# Minibinder design against an anti-sigma factor antagonist

The target was an anti-sigma factor antagonist from Pseudomonadales, possibly a single domain of the full protein. Its binding site was a mostly helical surface, with hydrophobic side chains interspersed with serines and bordered by charged residues.

Target sequence: MSVVTEVSPDGQKLTISIKGRFDFGRHQEFRESYERLNKKPESIVVDLKEATYLDSSALGMLLLLRDHAGGEDSDIRIVNSNSDVKKILAISNFDKLFDIYPKEEAGKDSSGEKDKPQAGHLQDKLHPGKA

Starting binder, 84 residues in three helices: SERERRLERDAEELRRIQRALFEDWRLEREPSPGARRRAARRWVELFGRLAEEAPELLPRVNAELDRLIREYRAESERRERERQ

A model of the two together, with the target as the first chain:
């Protein structure tokens, strides 16, 4: 299954997890993940932790989800995007239409020297010190 | 047919919207909130119509965005090397 859904016990939170390619081949599964519910959830999470690729069809499908969930009144978070997917979301202005939480780059596991500071600017590049 | 020509125009317009957003982002031009909302609404309309009436045209639209993304990644990697 490339699209996995979980609904919280009270029906208020829907989580849609995408595995592998998020393209038009997934459109039916993705649409059913949110249309099949008896009640609309208050919030939706699209989890891209295992997504490796996303194309213009997936962008369109995310926009259809947003329209279904209430457009400007929707509460949709996109979580765990990797760097490539994050770039795709940025170039389509999706970072302004959804709440985006990328996969932590500090997955550098650091060997422990990552003691960098300020989390701050989502609008800046990843290397803000170099402006 | 007239219907086929309309659907081809819809696919072309969707590609144009995607390219314009890509160019704005690449050039660090931020669209106004109103312009962003209009583009998203138009994208939804075109994608929804194509998915319903001519889904076979969507791979062509996808290929355009894929090309733009690949070109951007190559350019971005080159710029990073030039800074080092």
């Amino acid at each position: 299954m490339s699209v996995v859904t979980e609904v919280s016990p009270d029906g208020q939170k829907l989580t849609i997890s995408i595995k592998g390619r998020f393209d038009f081949g997934r459109h039916q599964e993705f649409r059913e993940s949110y249309e099949r519910l008896n009640k609309k959830p208050e919030s939706i999470v699209v989890d891209l932790k295992e997504a490796t690729y996303l194309d213009s069809s997936a962008l369109g499908m995310l926009l259809l989800l947003r329209d279904h969930a209430g457009g400007e009144d929707s509460d949709i978070r996109i979580v765990n995007s990797n760097s490539d997917v994050k770039k795709i979301l940025a170039i389509s202005n999706f970072d302004k239409l959804f709440d985006i939480y990328p996969k932590e780059e500090a997955g550098k596991d650091s060997s422990g020297e990552k003691d960098k500071p300020q989390a701050g600017h989502l609008q800046d590049k990843l290397h803000p010190g170099k402006a | 047919s007239e219907r086929e020509r309309r659907l081809e125009r819809d696919a072309e317009e969707l590609r144009r919207i995607q390219r314009a957003l890509f160019e704005d982002w690449r050039l660090e031009r931020e669209p106004s909130p109103g312009a962003r909302r209009r583009a998203a609404r138009r994208w939804v309309e075109l994608f929804g119509r194509l998915a319903e009436e001519a889904p076979e045209l969507l791979p062509r639209v996808n290929a355009e965005l894929d090309r733009l993304i690949r070109e951007y990644r190559a350019e971005s990697e080159r710029r990073e090397r030039e800074r080092q």

Every statement about binding here was inferred from predicted structures, and nothing was measured. Each mutant was made from the best design up to that point, called the working design, and compared with it.

## Around target S56 and G60

The first mutant, R to P at position 37 with N to Y at position 62, seemed to diminish predicted affinity greatly. Binder R37 had formed a salt bridge with target E72, while binder N62 had hydrogen-bonded to target D55, S56 and S57. The mutant could not be placed reliably. Proline may have disturbed helix 2, and tyrosine may have been too bulky for asparagine's polar niche.

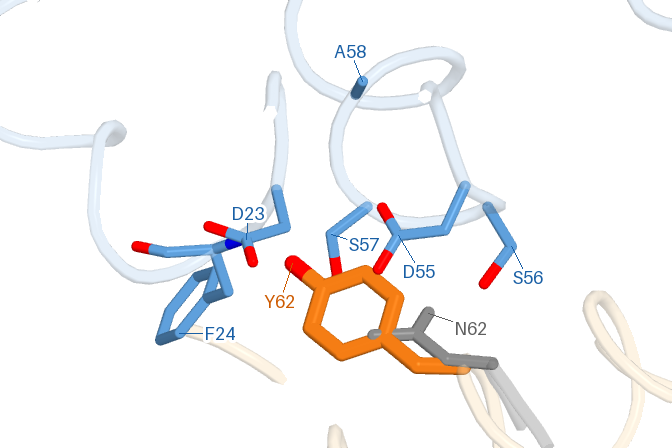
N to Y at position 62, laid onto the working design's pose, with the old side chain gray, the new one orange and target residues, including D55, S56 and S57, blue. Dashes in these pictures mark polar contacts in a single prediction; the text counts only contacts that most of the models share.

In this binder, Q to R at position 18 with N to K at position 62 sharply reduced predicted binding. Binder Q18 had only grazed target S56, one of the hydrogen-bond partners of binder N62. No dependable complex emerged, but two long, positive side chains plausibly fitted poorly where neutral amides had been.

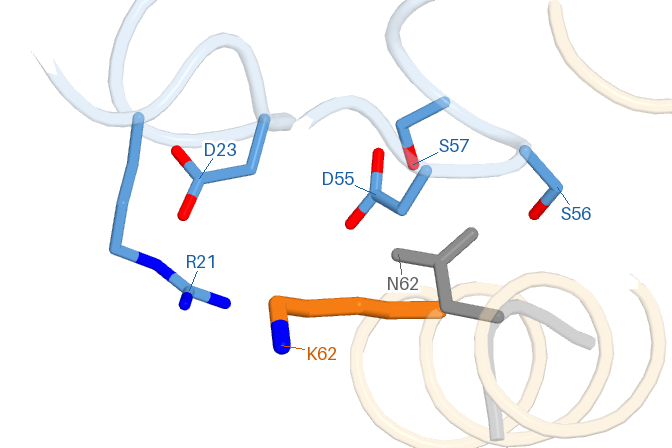
N to K at position 62, laid onto the working design's pose near target D55, S56 and S57.

R to F at position 36 was evaluated with F to V at position 47, and this mutant was predicted to bind more weakly than the working design. Binder R36 had rested against target K96 and L97, and the ring of binder F47 had spanned target F24, S57, G60, M61 and L64. The new arrangement was uncertain, though valine was probably too small to cover that largely nonpolar patch.

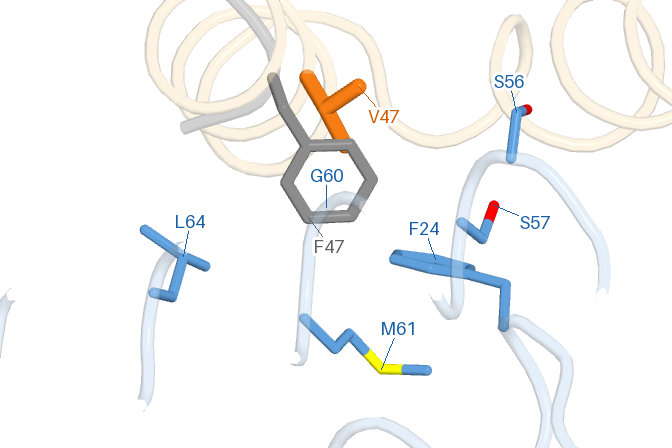
F to V at position 47, laid onto the working design's pose near target F24, G60, M61 and L64.

A to F at position 40 with N to D at position 62: predicted binding deteriorated greatly. Binder A40 had lightly brushed target L63 and L97, and the mutant had no clear placement. Aspartate kept the shape of binder N62 but lacked its side-chain hydrogen-bond donor and may have repelled target D55. The added ring could also have crowded the interface.

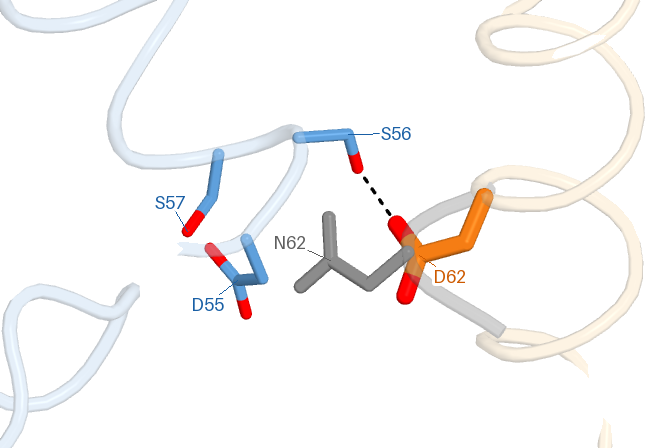
N to D at position 62, beside target D55, S56 and S57.

## The flanks at target Y53 and I91

Predicted binding by the mutant with D to S at position 66 and R to S at position 83 trailed that of the working design. Binder D66 had hydrogen-bonded to target Y53, whereas binder R83 had no lasting contact. That made the loss of aspartate the likelier cause, although the new contacts could not be established.

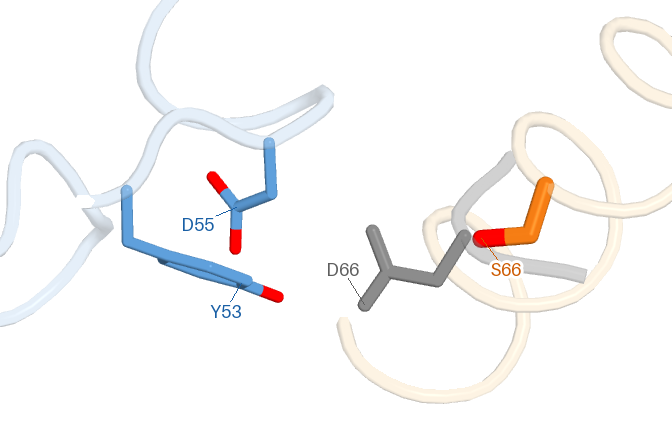
D to S at position 66, beside target Y53 and D55.

F to H at position 22 with D to A at position 66 seemed to lower predicted affinity severely. Binder F22 had leaned on target I91, a greasy partner for the more polar histidine, and alanine could not replace aspartate's hydrogen bond to target Y53. With no trustworthy model of the complex, the cause remained open.

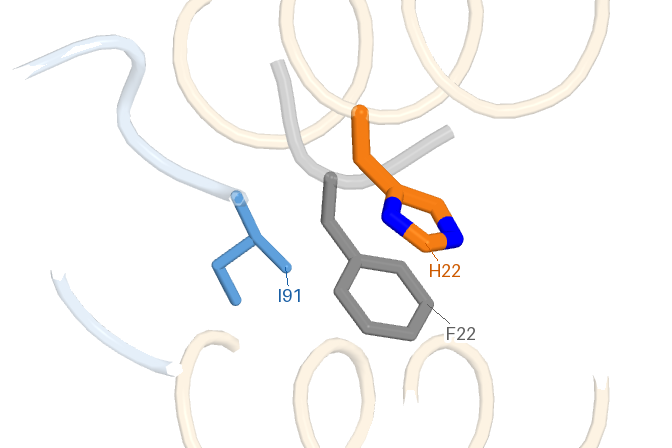
F to H at position 22, beside target I91.

In this binder, W to L at position 25 with W to V at position 43 greatly reduced predicted binding. Binder W25 had covered target I91, and binder W43 had lain against target L59, L63 and S92. The mutant found no convincing position. Both replacements were hydrophobic but smaller, suggesting that size or shape mattered at one or both sites.

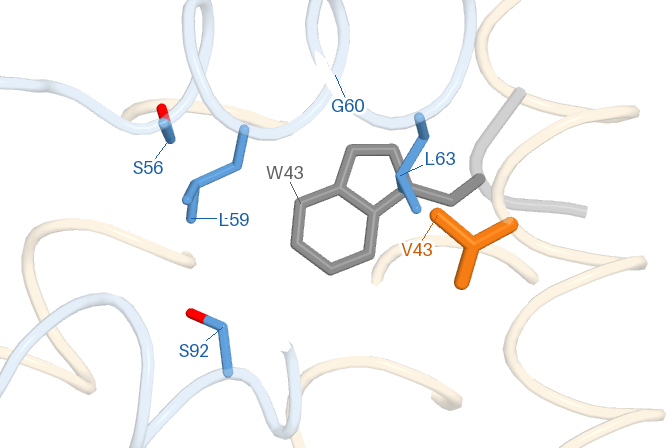
W to V at position 43, among target L59, L63 and S92.

## The span from target F24 to L97

A to H at position 40 was evaluated with P to M at position 59, and this mutant was predicted to bind far more strongly. Where alanine had hardly reached the target, binder H40 hydrogen-bonded to the backbone of target S92 and packed against target N93 and L97. Binder M59 met target F24, whereas proline had made no consistent contact. Elsewhere, binder D66 gained a hydrogen bond to the backbone of target S56, while binder L21, R36 and R37 lost some packing. Histidine's flat, polar ring plausibly suited an exposed backbone beside nonpolar residues, but neither swap was tested alone. Both entered the working design.

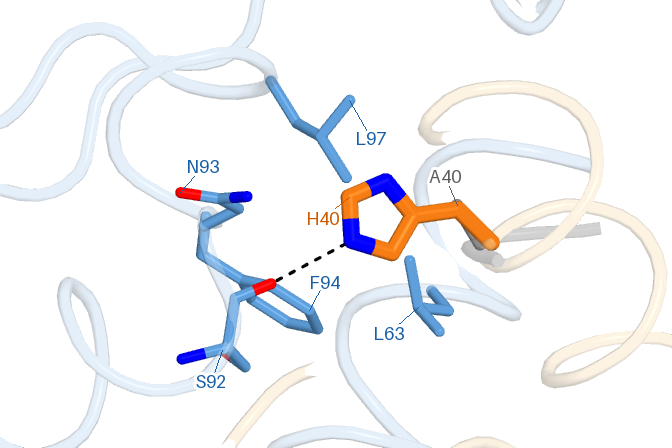
A to H at position 40, among target S92, N93, F94 and L97.

Predicted binding with L to E at position 21 and D to R at position 66 fell far behind that of the new working design. Binder L21 had skimmed target I91, S92 and N93. Binder D66 had hydrogen-bonded to target S56 despite the like charge of nearby target D55. Arginine might have relieved that repulsion, but possibly at the cost of the hydrogen bonds. No reliable pose was available to check this.

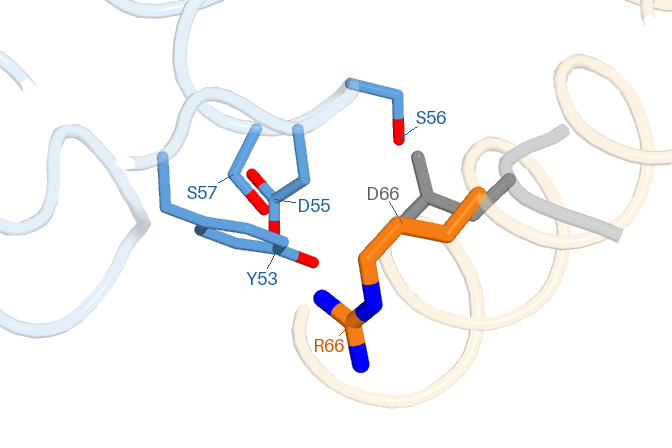
D to R at position 66, laid onto the working design's pose near target D55 and S56.

W to I at position 43 with A to T at position 51: predicted binding deteriorated. Binder I43 still touched target L63 but lost tryptophan's reach to target L59, S92 and F94. Binder T51 kept alanine's contact with target F24 but not with target H27. Thinner packing probably explained the decline.

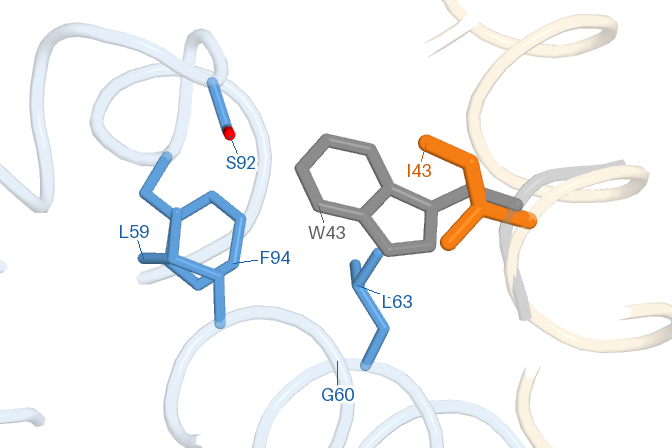
W to I at position 43, among target L59, L63, S92 and F94.

Predicted binding with P to R at position 31 and M to N at position 59 resembled that of the working design. Binder R31 gave up proline's faint contact with target N93, and binder N59 only grazed target F24. Elsewhere, binder R37 regained packing against target E72, and binder N62 lost a hydrogen bond to target S57. Methionine's packing appeared dispensable in this pairing, and neither swap was kept.

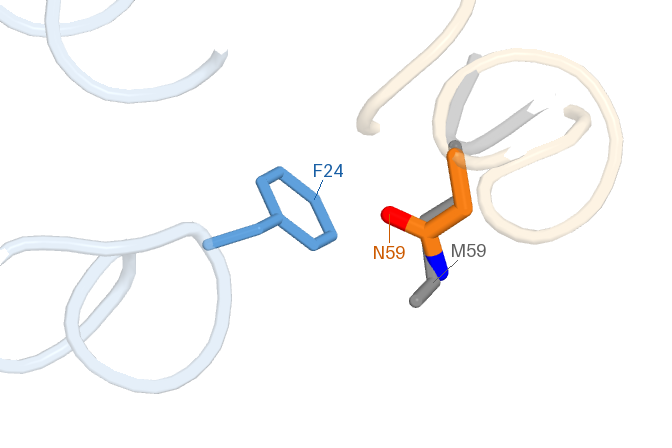
M to N at position 59, beside target F24.

In this binder, W to I at position 25 with F to V at position 47 cut predicted binding sharply. Binder W25 had packed against target A90 and I91, and binder F47 against target F24, G60, M61 and L64. The mutant's placement was unresolved. Small, branched side chains probably left both surfaces poorly covered, and they also tend to be less favorable in helices.

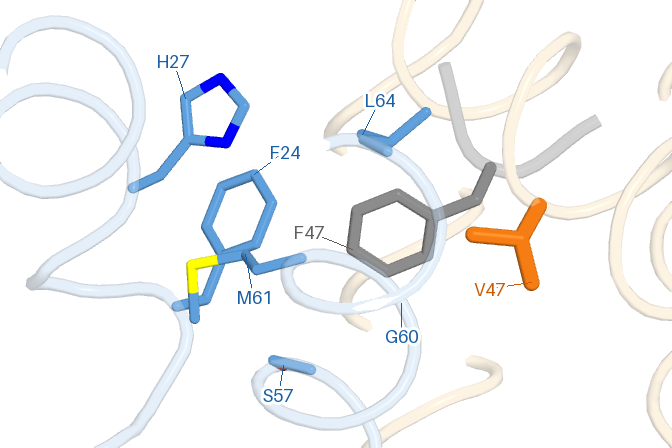
F to V at position 47, among target F24, G60, M61 and L64.

## Target S56, S92 and the charged rim

E to D at position 52 was evaluated with L to Y at position 65, and this mutant was predicted to bind more strongly. Binder D52 preserved the salt bridge with target R31. Binder Y65 kept leucine's packing against target S56 and added a hydrogen bond to target S92, while binder I69 gained contact with target I88. A ring tipped with a hydroxyl seemed suited to linking the two serines, though the shorter acid may also have helped. Both swaps were carried forward.

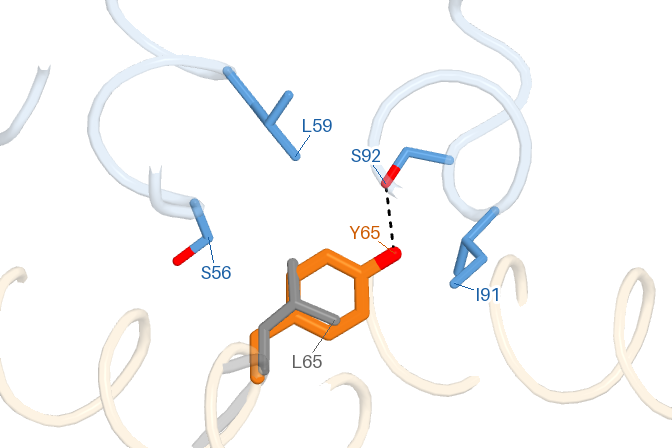
L to Y at position 65 near target S56 and S92, with the previous binder laid onto the new pose.

F to S at position 47 with D to E at position 66: predicted binding dropped steeply. The complex could not be modelled with confidence. Serine removed the ring that had covered target G60, M61 and L64, and glutamate's extra length may have misaligned the hydrogen bonds to target S56 despite preserving the charge.

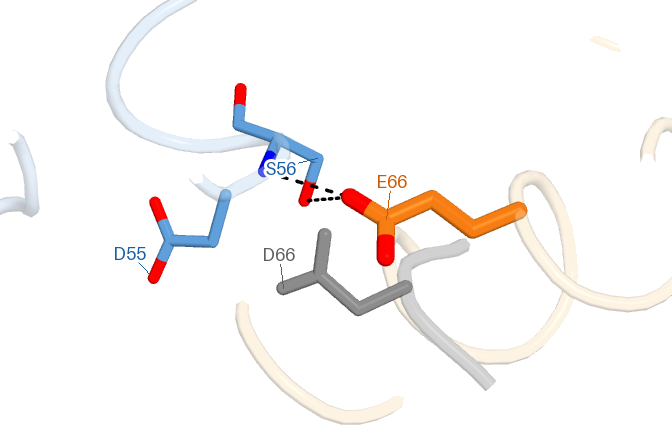
D to E at position 66, beside target D55 and S56.

Predicted binding with F to A at position 22 and E to T at position 30 surpassed that of the working design. Binder A22 scarcely reached target I91, where the ring had packed, and binder T30 lost the salt bridge with target K96. Meanwhile, binder R73 settled against target K87 and I91, and binder D66 stopped packing against target D55. The direct losses did not explain the gain, though the adjustments along helix 3 may have contributed. Both swaps were kept.

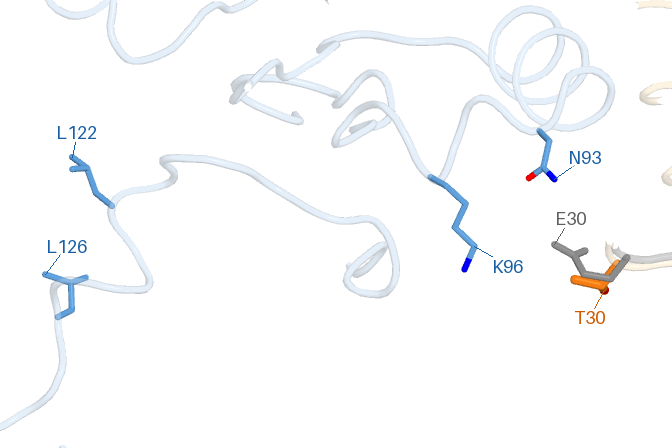
E to T at position 30, near target N93 and K96.

## The patch around target G60 and L63

L to Y at position 21 with F to D at position 47 seemed to diminish predicted affinity greatly. Binder Y21 packed against target S92 and N93, which leucine had only brushed. Binder D47, however, retained just target G60 from phenylalanine's broad footprint. Lost packing and a charge on a nonpolar surface probably outweighed any benefit.

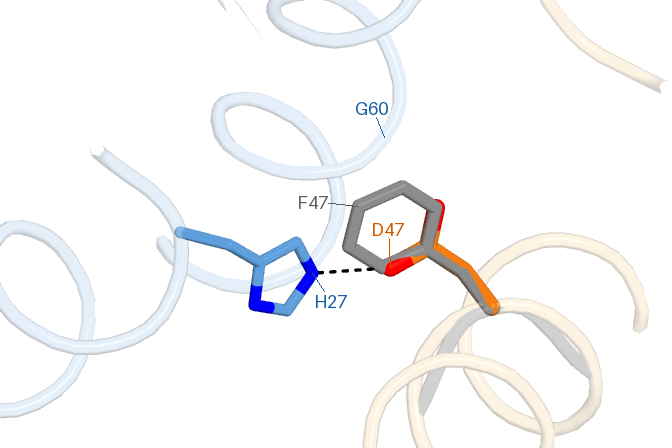
F to D at position 47 near target H27 and G60, with the previous binder laid onto the new pose.

In this binder, L to Q at position 21 with W to N at position 43 severely reduced predicted binding. Binder Q21 made firmer contact with target S92, but binder N43 touched only target L63, leaving target L59, S92 and F94. Binder H40 also lost its hydrogen bond to the backbone of target S92, suggesting that tryptophan had helped seat its neighbors.

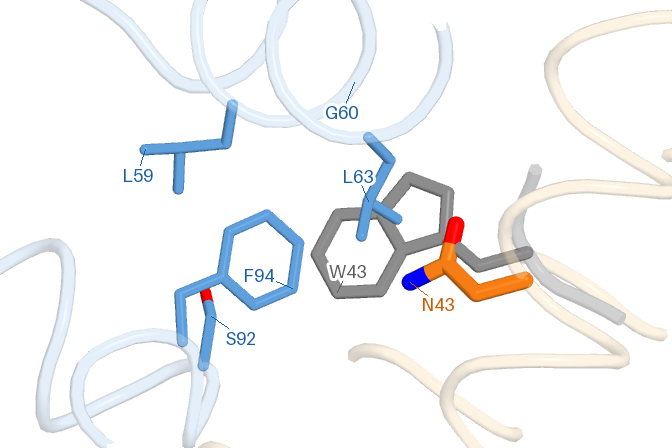
W to N at position 43, among target L59, L63, S92 and F94.

## The whole interface

The best design was predicted to bind far better than the start, with a confidently modelled interface. It carried A22, T30, H40, D52, M59 and Y65.

Final sequence: SERERRLERDAEELRRIQRALAEDWRLERTPSPGARRRAHRRWVELFGRLADEAPELLMRVNAEYDRLIREYRAESERRERERQ

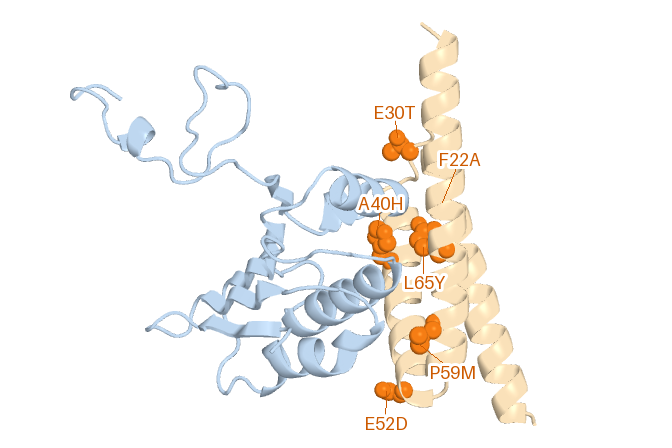
The final complex, with the target pale blue, the binder pale orange and side chains that differ from the start as orange spheres.

The predictions favored large aromatics on binder helix 2, with W43 over target L59, L63 and F94, and F47 over target F24, G60, M61 and L64. On helix 3, they favored short hydrogen-bonding side chains, binder N62 and D66, around target S56. They also favored polar rings that both packed and hydrogen-bonded to target S92, namely binder H40 and Y65, although each arrived with a second swap. At the rim, binder D52 and R73 paired with target R31 and D84, while binder positions 22, 30, 31 and 59 appeared more tolerant of change.

The predictions disfavored every mutant that shrank binder W43 or F47, whether to a nonpolar, polar or charged residue, and every mutant that replaced binder N62 or D66, even conservatively. Those swaps always came in pairs, but their consistent record made them the clearest changes to avoid.